Client: Which surface of the target does this nanobody cover?

Consultant: It covers a face of β-strands and adjoining loops on a bacterial Arm DNA-binding domain-containing protein, where basic side chains lie beside exposed leucines. All the structures and binding outcomes here are computed, and none is measured.

Client: Here is the target sequence: MPKRTVPLTDIQVRNIKPQQKEIKLFDGGGLFLLVTPAGGKLWRLKYRFDGKDKKLSFGAYPEISLLAARQKRDEARA

And here is the starting nanobody: QVQLQESGGGLVQAGGSLRLSCAASGRTDDLDIVGWFRQAPGKEREFVAAIKWNGDRTYDADSVKGRFAISRDNAKNTVYLQMNSLKPEDTAVYYCAADGLPGGPRNLKYYAYWGQGTQVTVSS

Computed backbone of the complex, before any changes:
Amino acid sequence: MPKRTVPLTDIQVRNIKPQQKEIKLFDGGGLFLLVTPAGGKLWRLKYRFDGKDKKLSFGAYPEISLLAARQKRDEARA
Amino acid sequence: QVQLQESGGGLVQAGGSLRLSCAASGRTDDLDIVGWFRQAPGKEREFVAAIKWNGDRTYDADSVKGRFAISRDNAKNTVYLQMNSLKPEDTAVYYCAADGLPGGPRNLKYYAYWGQGTQVTVSS
């Protein structure tokens, strides 16, 4: 059974702090926030193509908001 | 998960050359941008060079232009930094970084994975 993803909140995205290793916070539908060790917060979309896992990069928080990232995810999945 | 292992550092006289290697393992299907950064004692980590994982596009800092060349070996999942005409100011710990954001290859905060670093020391 696939695991159910609890959507992110604006507060979670704003407040997450970097660690020594990268952190991935999933919003559902393949969208996640990548928190880099140096503190970048990057929106990525995970998908499969030709049997391989691939990703798209939508840009960085806060320039790209959670809402905007979701819109980009929905557009890419259509 | 991606693991990065740097190698090839060492002591070299000014004017000399070294080639650094960054071997990537794990989920290496698309690392977007792979880059090299360096940090001298007491200084902030700075961009050196970067290369697209699946392409020929490269980027380099003005301070190393014409002296350093970044390249990639598809068969070995390895990125190289050829360092020529080395100067004492090139002395630093060199770090490999991967999965960088294409719109910001020079920005260290946009890289997901980092190696442990390899020391390069250039004597005068």
């Amino acid at each position: 059974m696939p695991k159910r993803t609890v959507p992110l909140t604006d507060i979670q995205v704003r407040n997450i702090k970097p660690q020594q290793k990268e952190i991935k916070l999933f919003d559902g539908g393949g969208l996640f926030l990548l928190v880099t060790p140096a503190g970048g917060k990057l929106w990525r979309l995970k998908y499969r193509f030709d049997g391989k896992d691939k990703k798209l990069s939508f840009g960085a928080y806060p320039e790209i908001s959670l809402l905007a990232a979701r819109q980009k995810r929905d557009e890419a999945r259509a | 998960q991606v693991q990065l292992q740097e190698s090839g550092g060492g002591l070299v006289q000014a004017g000399g050359s070294l080639r650094l290697s960054c071997a990537a393992s794990g989920r290496t299907d698309d690392l977007d941008i792979v880059g090299w950064f360096r940090q001298a004692p007491g200084k902030e980590r700075e961009f050196v060079a970067a290369i697209k994982w699946n392409g020929d596009r490269t980027y380099d800092a003005d301070s190393v232009k014409g002296r350093f060349a970044i390249s990639r070996d598809n068969a070995k999942n390895t990125v190289y930094l050829q360092m020529n005409s080395l100067k004492p100011e090139d002395t630093a710990v060199y770090y490999c970084a991967a999965d960088g954001l294409p719109g910001g290859p020079r920005n260290l905060k946009y890289y997901a994975y980092w190696g442990q670093g390899t020391q390069v020391t250039v004597s005068s």

How do we follow the edits?

Consultant: Numbering is sequential along each chain, with no antibody scheme. Each step edits the template, meaning the best nanobody so far.

Client: What does Tyr110→Arg do, in CDR3?

Consultant: Tyr110 rests against the target's Leu42 and Ala60. Predicted affinity falls sharply with the edit, and the variant cannot be placed reliably. A positive charge probably suits that nonpolar patch poorly.

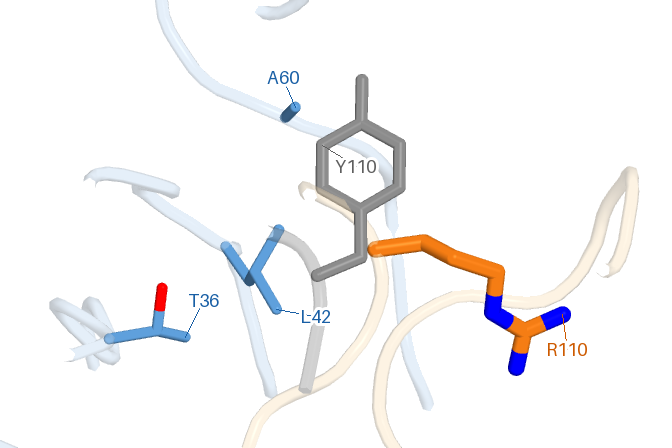
Tyr110→Arg is shown near target Thr36, Leu42 and Ala60, with the old side chain gray, the new one orange and target residues blue. Here and below, any dashes link polar atoms that lie close in one sampled model; the text follows the consensus of the predictions, so the two can differ.

Client: And Arg27→Leu with Asp99→Leu?

Consultant: Arg27, in CDR1, forms a salt bridge with target Asp53. Asp99, in CDR3, pairs with target Arg44 and Lys55, and its backbone hydrogen-bonds to Arg44. Predicted binding is much weaker, with no dependable arrangement of the complex. Leucine cannot form salt bridges, a likely cause, though this step does not separate the edits.

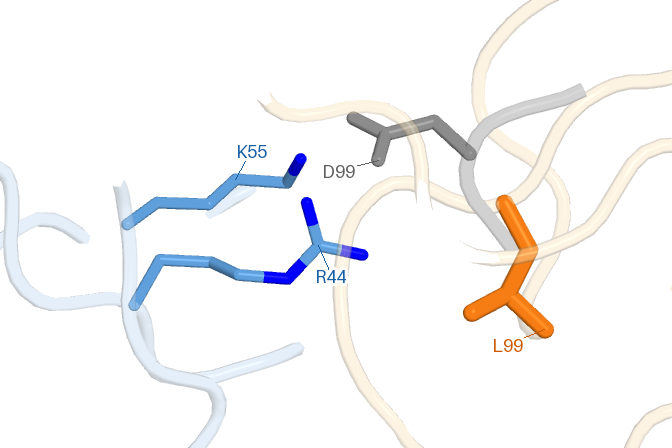
Asp99→Leu is overlaid on the template's pose beside target Arg44 and Lys55.

Client: What about Asp99→Arg with Tyr113→Phe?

Consultant: Asp99 holds that basic pair, while Tyr113, also in CDR3, lies against target Glu22. The variant badly underperforms in silico, and its position is uncertain. Arginine would plausibly repel target Arg44 and Lys55, but the phenylalanine's share is unknown.

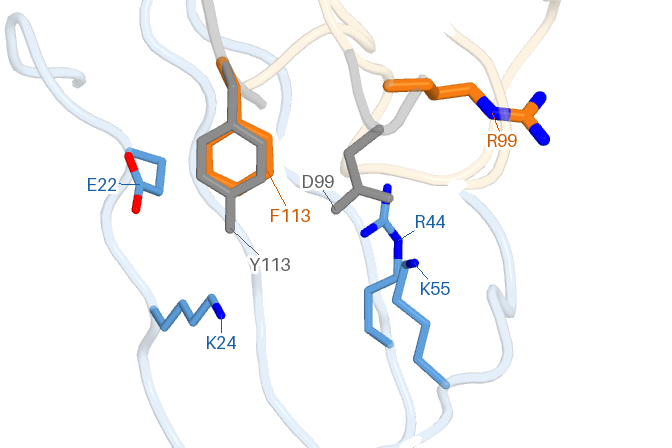
Asp99→Arg and Tyr113→Phe are overlaid on the template's pose near target Glu22, Lys24, Arg44 and Lys55.

Client: How do Pro102→Glu and Gly103→Pro fare together?

Consultant: Neither original CDR3 residue keeps a lasting contact with the target. Predicted affinity is lower. The replacements make no lasting contact either, although binder Leu101 now leans on target Ser57. The contacts don't explain the loss; moving a proline and removing a glycine may constrain the loop unfavorably.

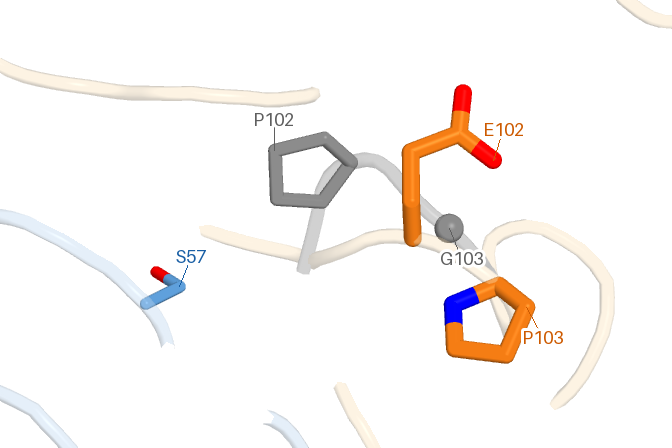
Pro102→Glu and Gly103→Pro appear with target Ser57.

Client: What happens with Gly100→Gln?

Consultant: Gly100, in CDR3, has no consistent partner on the target. Predicted binding is weaker. The glutamine only grazes target Lys55, and the nanobody shifts. Its Leu101 settles against target Arg44, Lys55 and Ser57, but its Lys109 leaves target Ala38, and the salt bridges from Arg27 to target Asp53 and Asp99 to target Lys55 break. Those losses seem to outweigh the new packing.

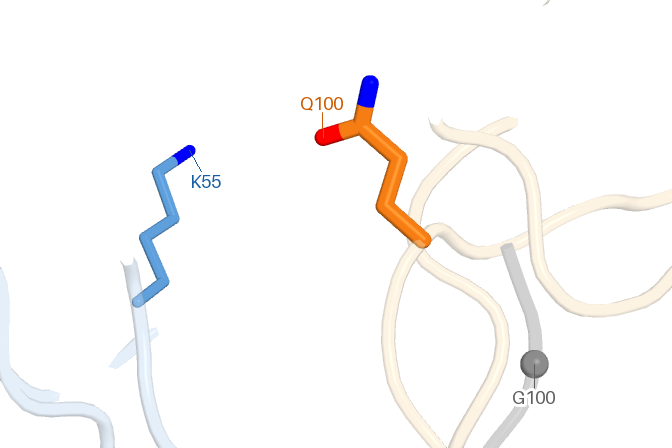
Gly100→Gln is shown by target Lys55, with the old binder laid onto the new pose.

Client: And Tyr113→Thr?

Consultant: This removes the ring lying on target Glu22. Predicted affinity is about the same, so the template stays. Threonine just brushes Glu22, while binder Asp32 gains a salt bridge to target Lys55. Either the ring adds little or the new bridge compensates.

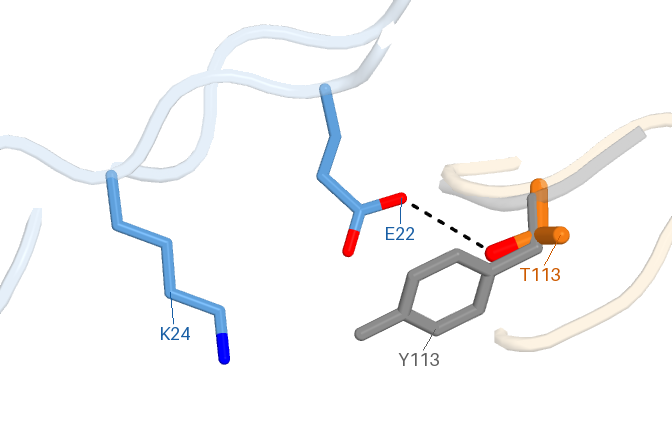
Tyr113→Thr appears beside target Glu22 and Lys24.

Client: What does Tyr111→Ser do?

Consultant: Tyr111, in CDR3, makes only glancing contact with target Thr36 and Pro37. Predicted affinity falls steeply, and no trustworthy binding mode emerges. Such light contacts don't account for that, so the tyrosine may support the loop's own shape.

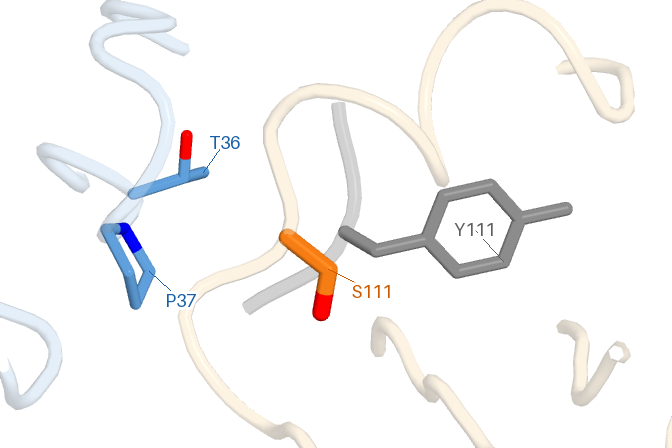
Tyr111→Ser is overlaid on the template's pose near target Thr36 and Pro37.

Client: How about Leu101→Ile with Tyr113→Pro?

Consultant: Leu101 skims target Leu42 and Ser57, and Tyr113 meets target Glu22. The pair underperforms in silico by a wide margin, leaving the placement unresolved. Proline restricts the backbone and isoleucine branches close to it, so either could distort CDR3.

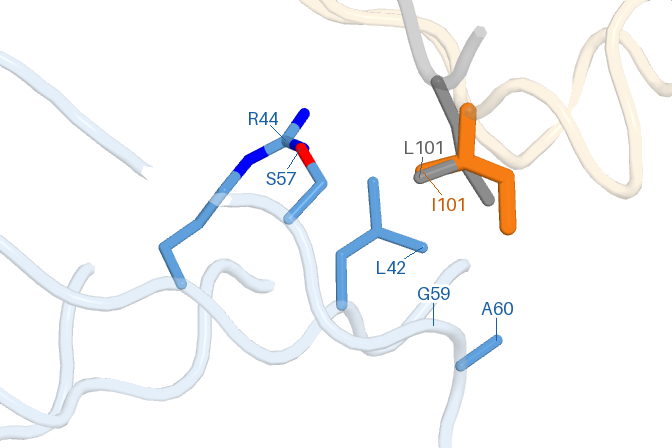
Leu101→Ile is shown among target Leu42, Arg44, Ser57, Gly59 and Ala60.

Client: And Tyr111→Phe?

Consultant: This takes only the hydroxyl from the tyrosine at the edge of target Thr36 and Pro37. Predicted binding is far weaker, without a reliable fit. The hydroxyl apparently matters, perhaps within the nanobody, though the interface contacts don't show how.

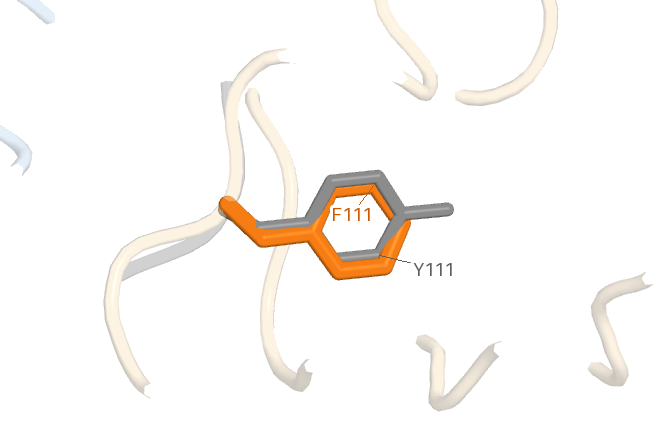
Tyr111→Phe is overlaid on the template's pose, with no target residue close enough to draw.

Client: What comes of Pro102→Val with Tyr111→Met?

Consultant: Pro102 has no stable target contact, and Tyr111 only faint ones. Predicted affinity is much lower, and the complex is poorly defined. Losing the tyrosine could suffice, given its single edits, but valine may contribute.

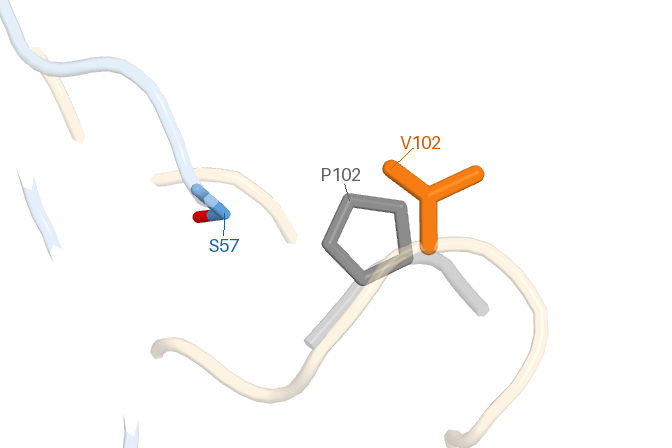
Pro102→Val is overlaid on the template's pose near target Ser57.

Client: And Leu31→Ile with Tyr111→Trp?

Consultant: Leu31, in CDR1, has no regular hold on the target, while Tyr111 brushes target Thr36 and Pro37. This variant underperforms in silico, less severely than the earlier Tyr111 variants, and again lacks a dependable placement. A large ring with a polar group might partly imitate tyrosine, though the accompanying edit clouds that reading.

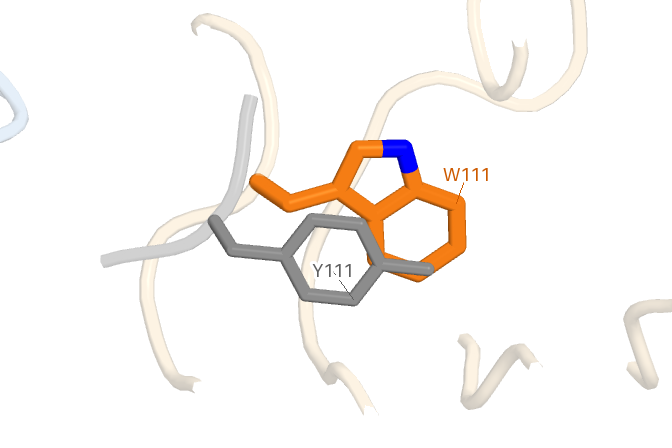
Tyr111→Trp is shown with no target residue near enough to draw.

Client: What does Tyr113→Arg give?

Consultant: The tyrosine sits against target Glu22. Predicted binding is essentially unchanged, and the edit is not kept. Arginine makes a salt bridge with Glu22, but the binder's framework Trp114 loses contact with target Pro37. The gain and loss may cancel.

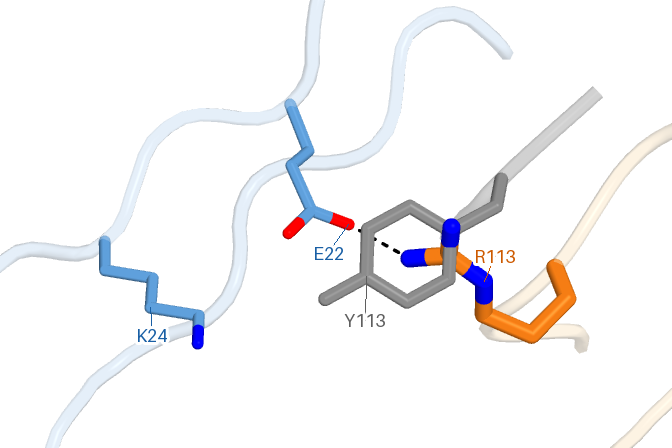
Tyr113→Arg appears beside target Glu22 and Lys24.

Client: And Ala112→Trp?

Consultant: Ala112, in CDR3, tucks its methyl against target Leu34. Predicted affinity falls a long way, and the nanobody finds no convincing position. There is probably too little room for an indole ring.

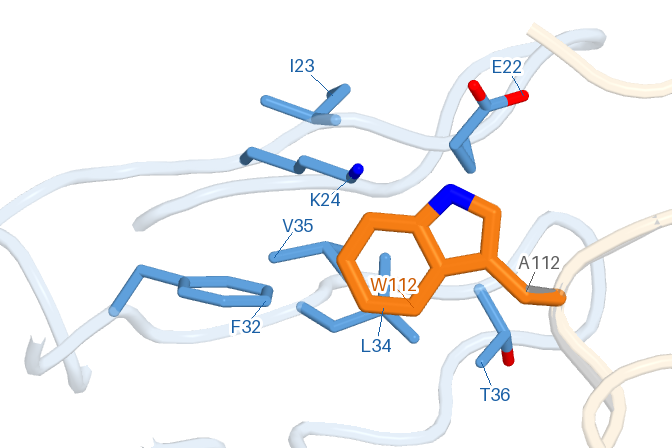
Ala112→Trp is overlaid on the template's pose among target residues including Glu22, Lys24, Leu34 and Thr36.

Client: How do Leu31→Phe and Tyr110→Lys do?

Consultant: Leu31 lacks a steady partner, whereas Tyr110 covers target Leu42 and Ala60. Predicted binding is much weaker, with the geometry left in doubt. As with arginine, a positive charge at 110 is the likely problem, although the lysine is not tested alone.

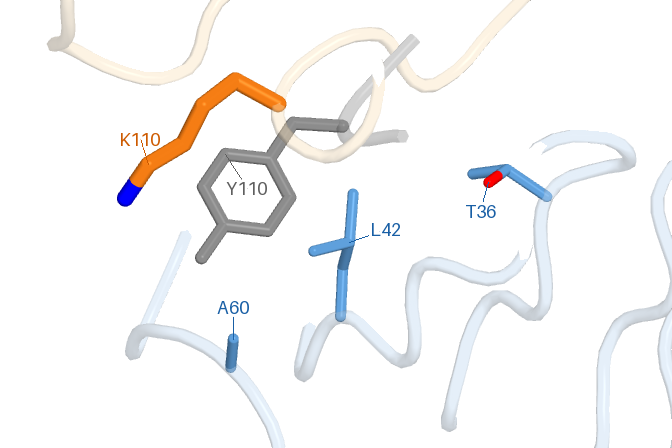
Tyr110→Lys is shown near target Thr36, Leu42 and Ala60.

Client: What about Asp99→Ser?

Consultant: Asp99 is the acid bridging target Arg44 and Lys55. Predicted affinity is far lower, and no clear binding mode remains. This edit stands alone, so it points more directly to the carboxylate: a small, polar, neutral group seems unable to replace it.

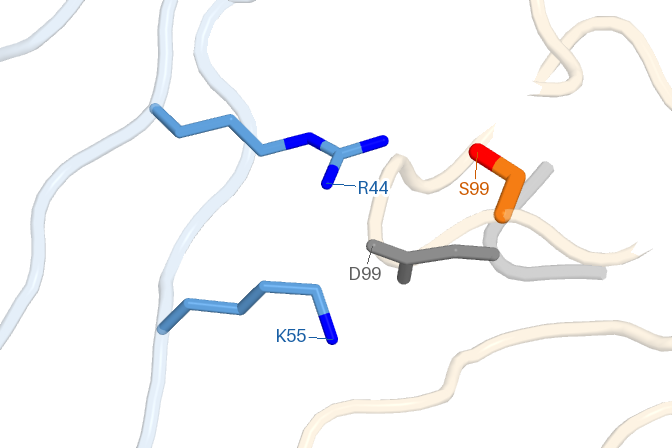
Asp99→Ser is overlaid on the template's pose beside target Arg44 and Lys55.

Client: And Leu101→Asp with Tyr110→Met?

Consultant: Leu101 lightly meets target Leu42 and Ser57, and Tyr110 lies on target Leu42 and Ala60. Predicted affinity rises greatly, and this variant becomes the template. Asp101 forms a salt bridge with target Arg44, hydrogen-bonds to Ser57 and presses against Leu42. Met110 keeps the Leu42 contact but not Ala60, and binder Lys109 loses its backbone hydrogen bond to target Gly40.

Another acid plausibly complements this basic face, while methionine, unlike arginine or lysine, keeps position 110 uncharged. Neither edit is isolated, so the credit goes to the pair.

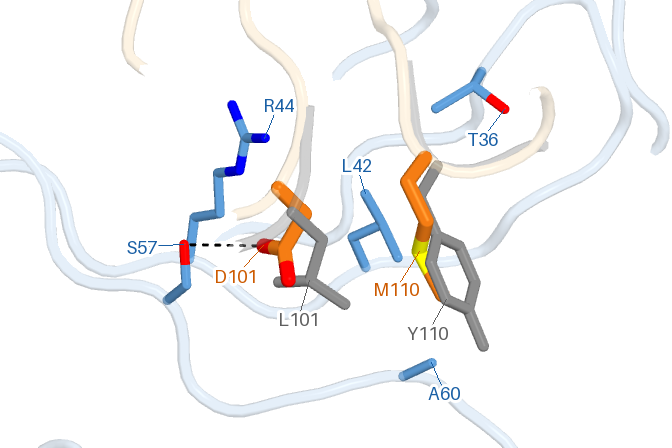
Tyr110→Met and Leu101→Asp appear with target Thr36, Leu42, Arg44, Ser57 and Ala60.

Client: What does Asp32→Phe do on that template?

Consultant: Asp32, in CDR1, scarcely reaches target Lys55. Predicted binding is stronger, and the edit joins the template. The ring lies across target Arg44, Lys55, Leu56 and Ser57. Binder Asp30 also comes against Lys55, while binder Leu108 leaves target Ala38. Arginine and lysine have long hydrocarbon stems beneath their charges, which likely give the ring a useful surface.

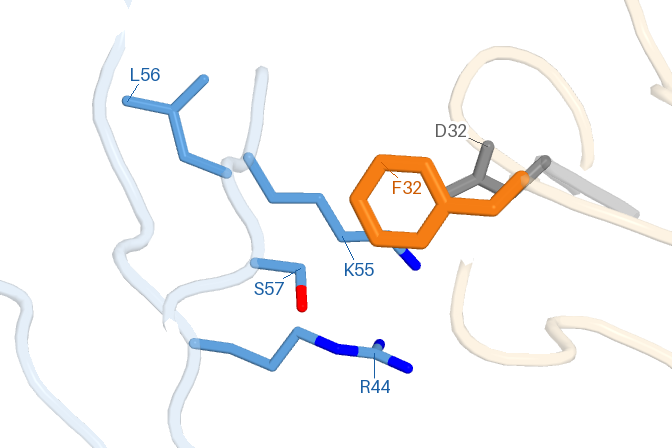
Asp32→Phe is shown with target Arg44, Lys55, Leu56 and Ser57.

Client: And Phe32→Tyr?

Consultant: This adds a hydroxyl to the ring covering target Arg44, Lys55, Leu56 and Ser57. It underperforms in silico, so Phe32 stays. Tyrosine still rests on Arg44 and Lys55 and hydrogen-bonds to the target backbone at Lys55 and Ser57, but no longer packs against Leu56 or Ser57. Binder Asp30 trades its packing on Lys55 for a backbone hydrogen bond, and binder Arg27 is no longer close to the like-charged target Lys46. The new bonds may not repay the lost packing and the cost of stripping water from the hydroxyl.

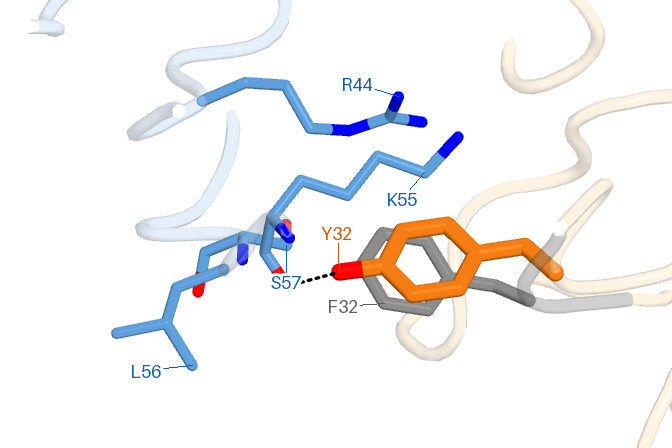
Phe32→Tyr is shown with target Arg44, Lys55, Leu56 and Ser57.

Client: How does Ala112→Val fare?

Consultant: Alanine touches target Leu34. Predicted affinity holds roughly level, and the template keeps Ala112. Valine reaches target Glu22 as well as Leu34, and binder Asp30 gains a backbone hydrogen bond to target Lys55. The site appears to tolerate modest extra bulk without rewarding it.

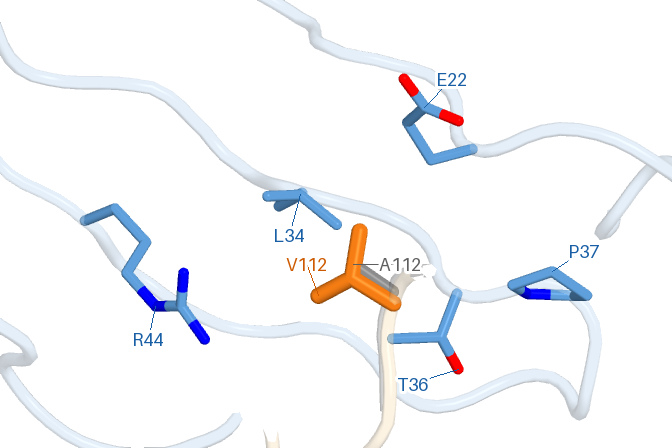
Ala112→Val appears among target Glu22, Leu34, Thr36, Pro37 and Arg44.

Client: Which design is best overall?

Consultant: The one carrying Asp32→Phe, Leu101→Asp and Tyr110→Met. Its predicted binding is far stronger than the starting nanobody's, and its interface is modelled with confidence.

Its sequence is: QVQLQESGGGLVQAGGSLRLSCAASGRTDDLFIVGWFRQAPGKEREFVAAIKWNGDRTYDADSVKGRFAISRDNAKNTVYLQMNSLKPEDTAVYYCAADGDPGGPRNLKMYAYWGQGTQVTVSS

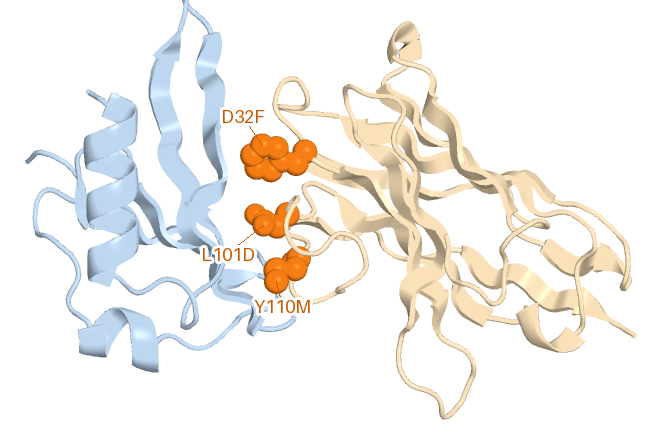
The whole final complex shows the target in pale blue and the binder in pale orange, with side chains that differ from the start as orange spheres.

Client: So what does this target want from a binder?

Consultant: The predictions favor acids facing its basic center: Asp99 against target Arg44 and Lys55, and Asp101 against Arg44 and Ser57, the latter tested only alongside Met110. They favor a plain aromatic ring at binder position 32, an uncharged, hydrophobic side chain at 110 over target Leu42, and a small one at 112 against target Leu34. Around these, binder Arg27 pairs with target Asp53, while Lys109 and Trp114 hold the target's Thr36 to Ala38 stretch. Position 113 accepts tyrosine, threonine or arginine.

They also favor keeping the binder's Tyr111, Gly100 and the Pro102–Gly103 pair, despite little direct contact. The changes to avoid are removing the acid at 99, placing a positive charge at 110, putting a bulky ring at 112 and adding a hydroxyl to Phe32.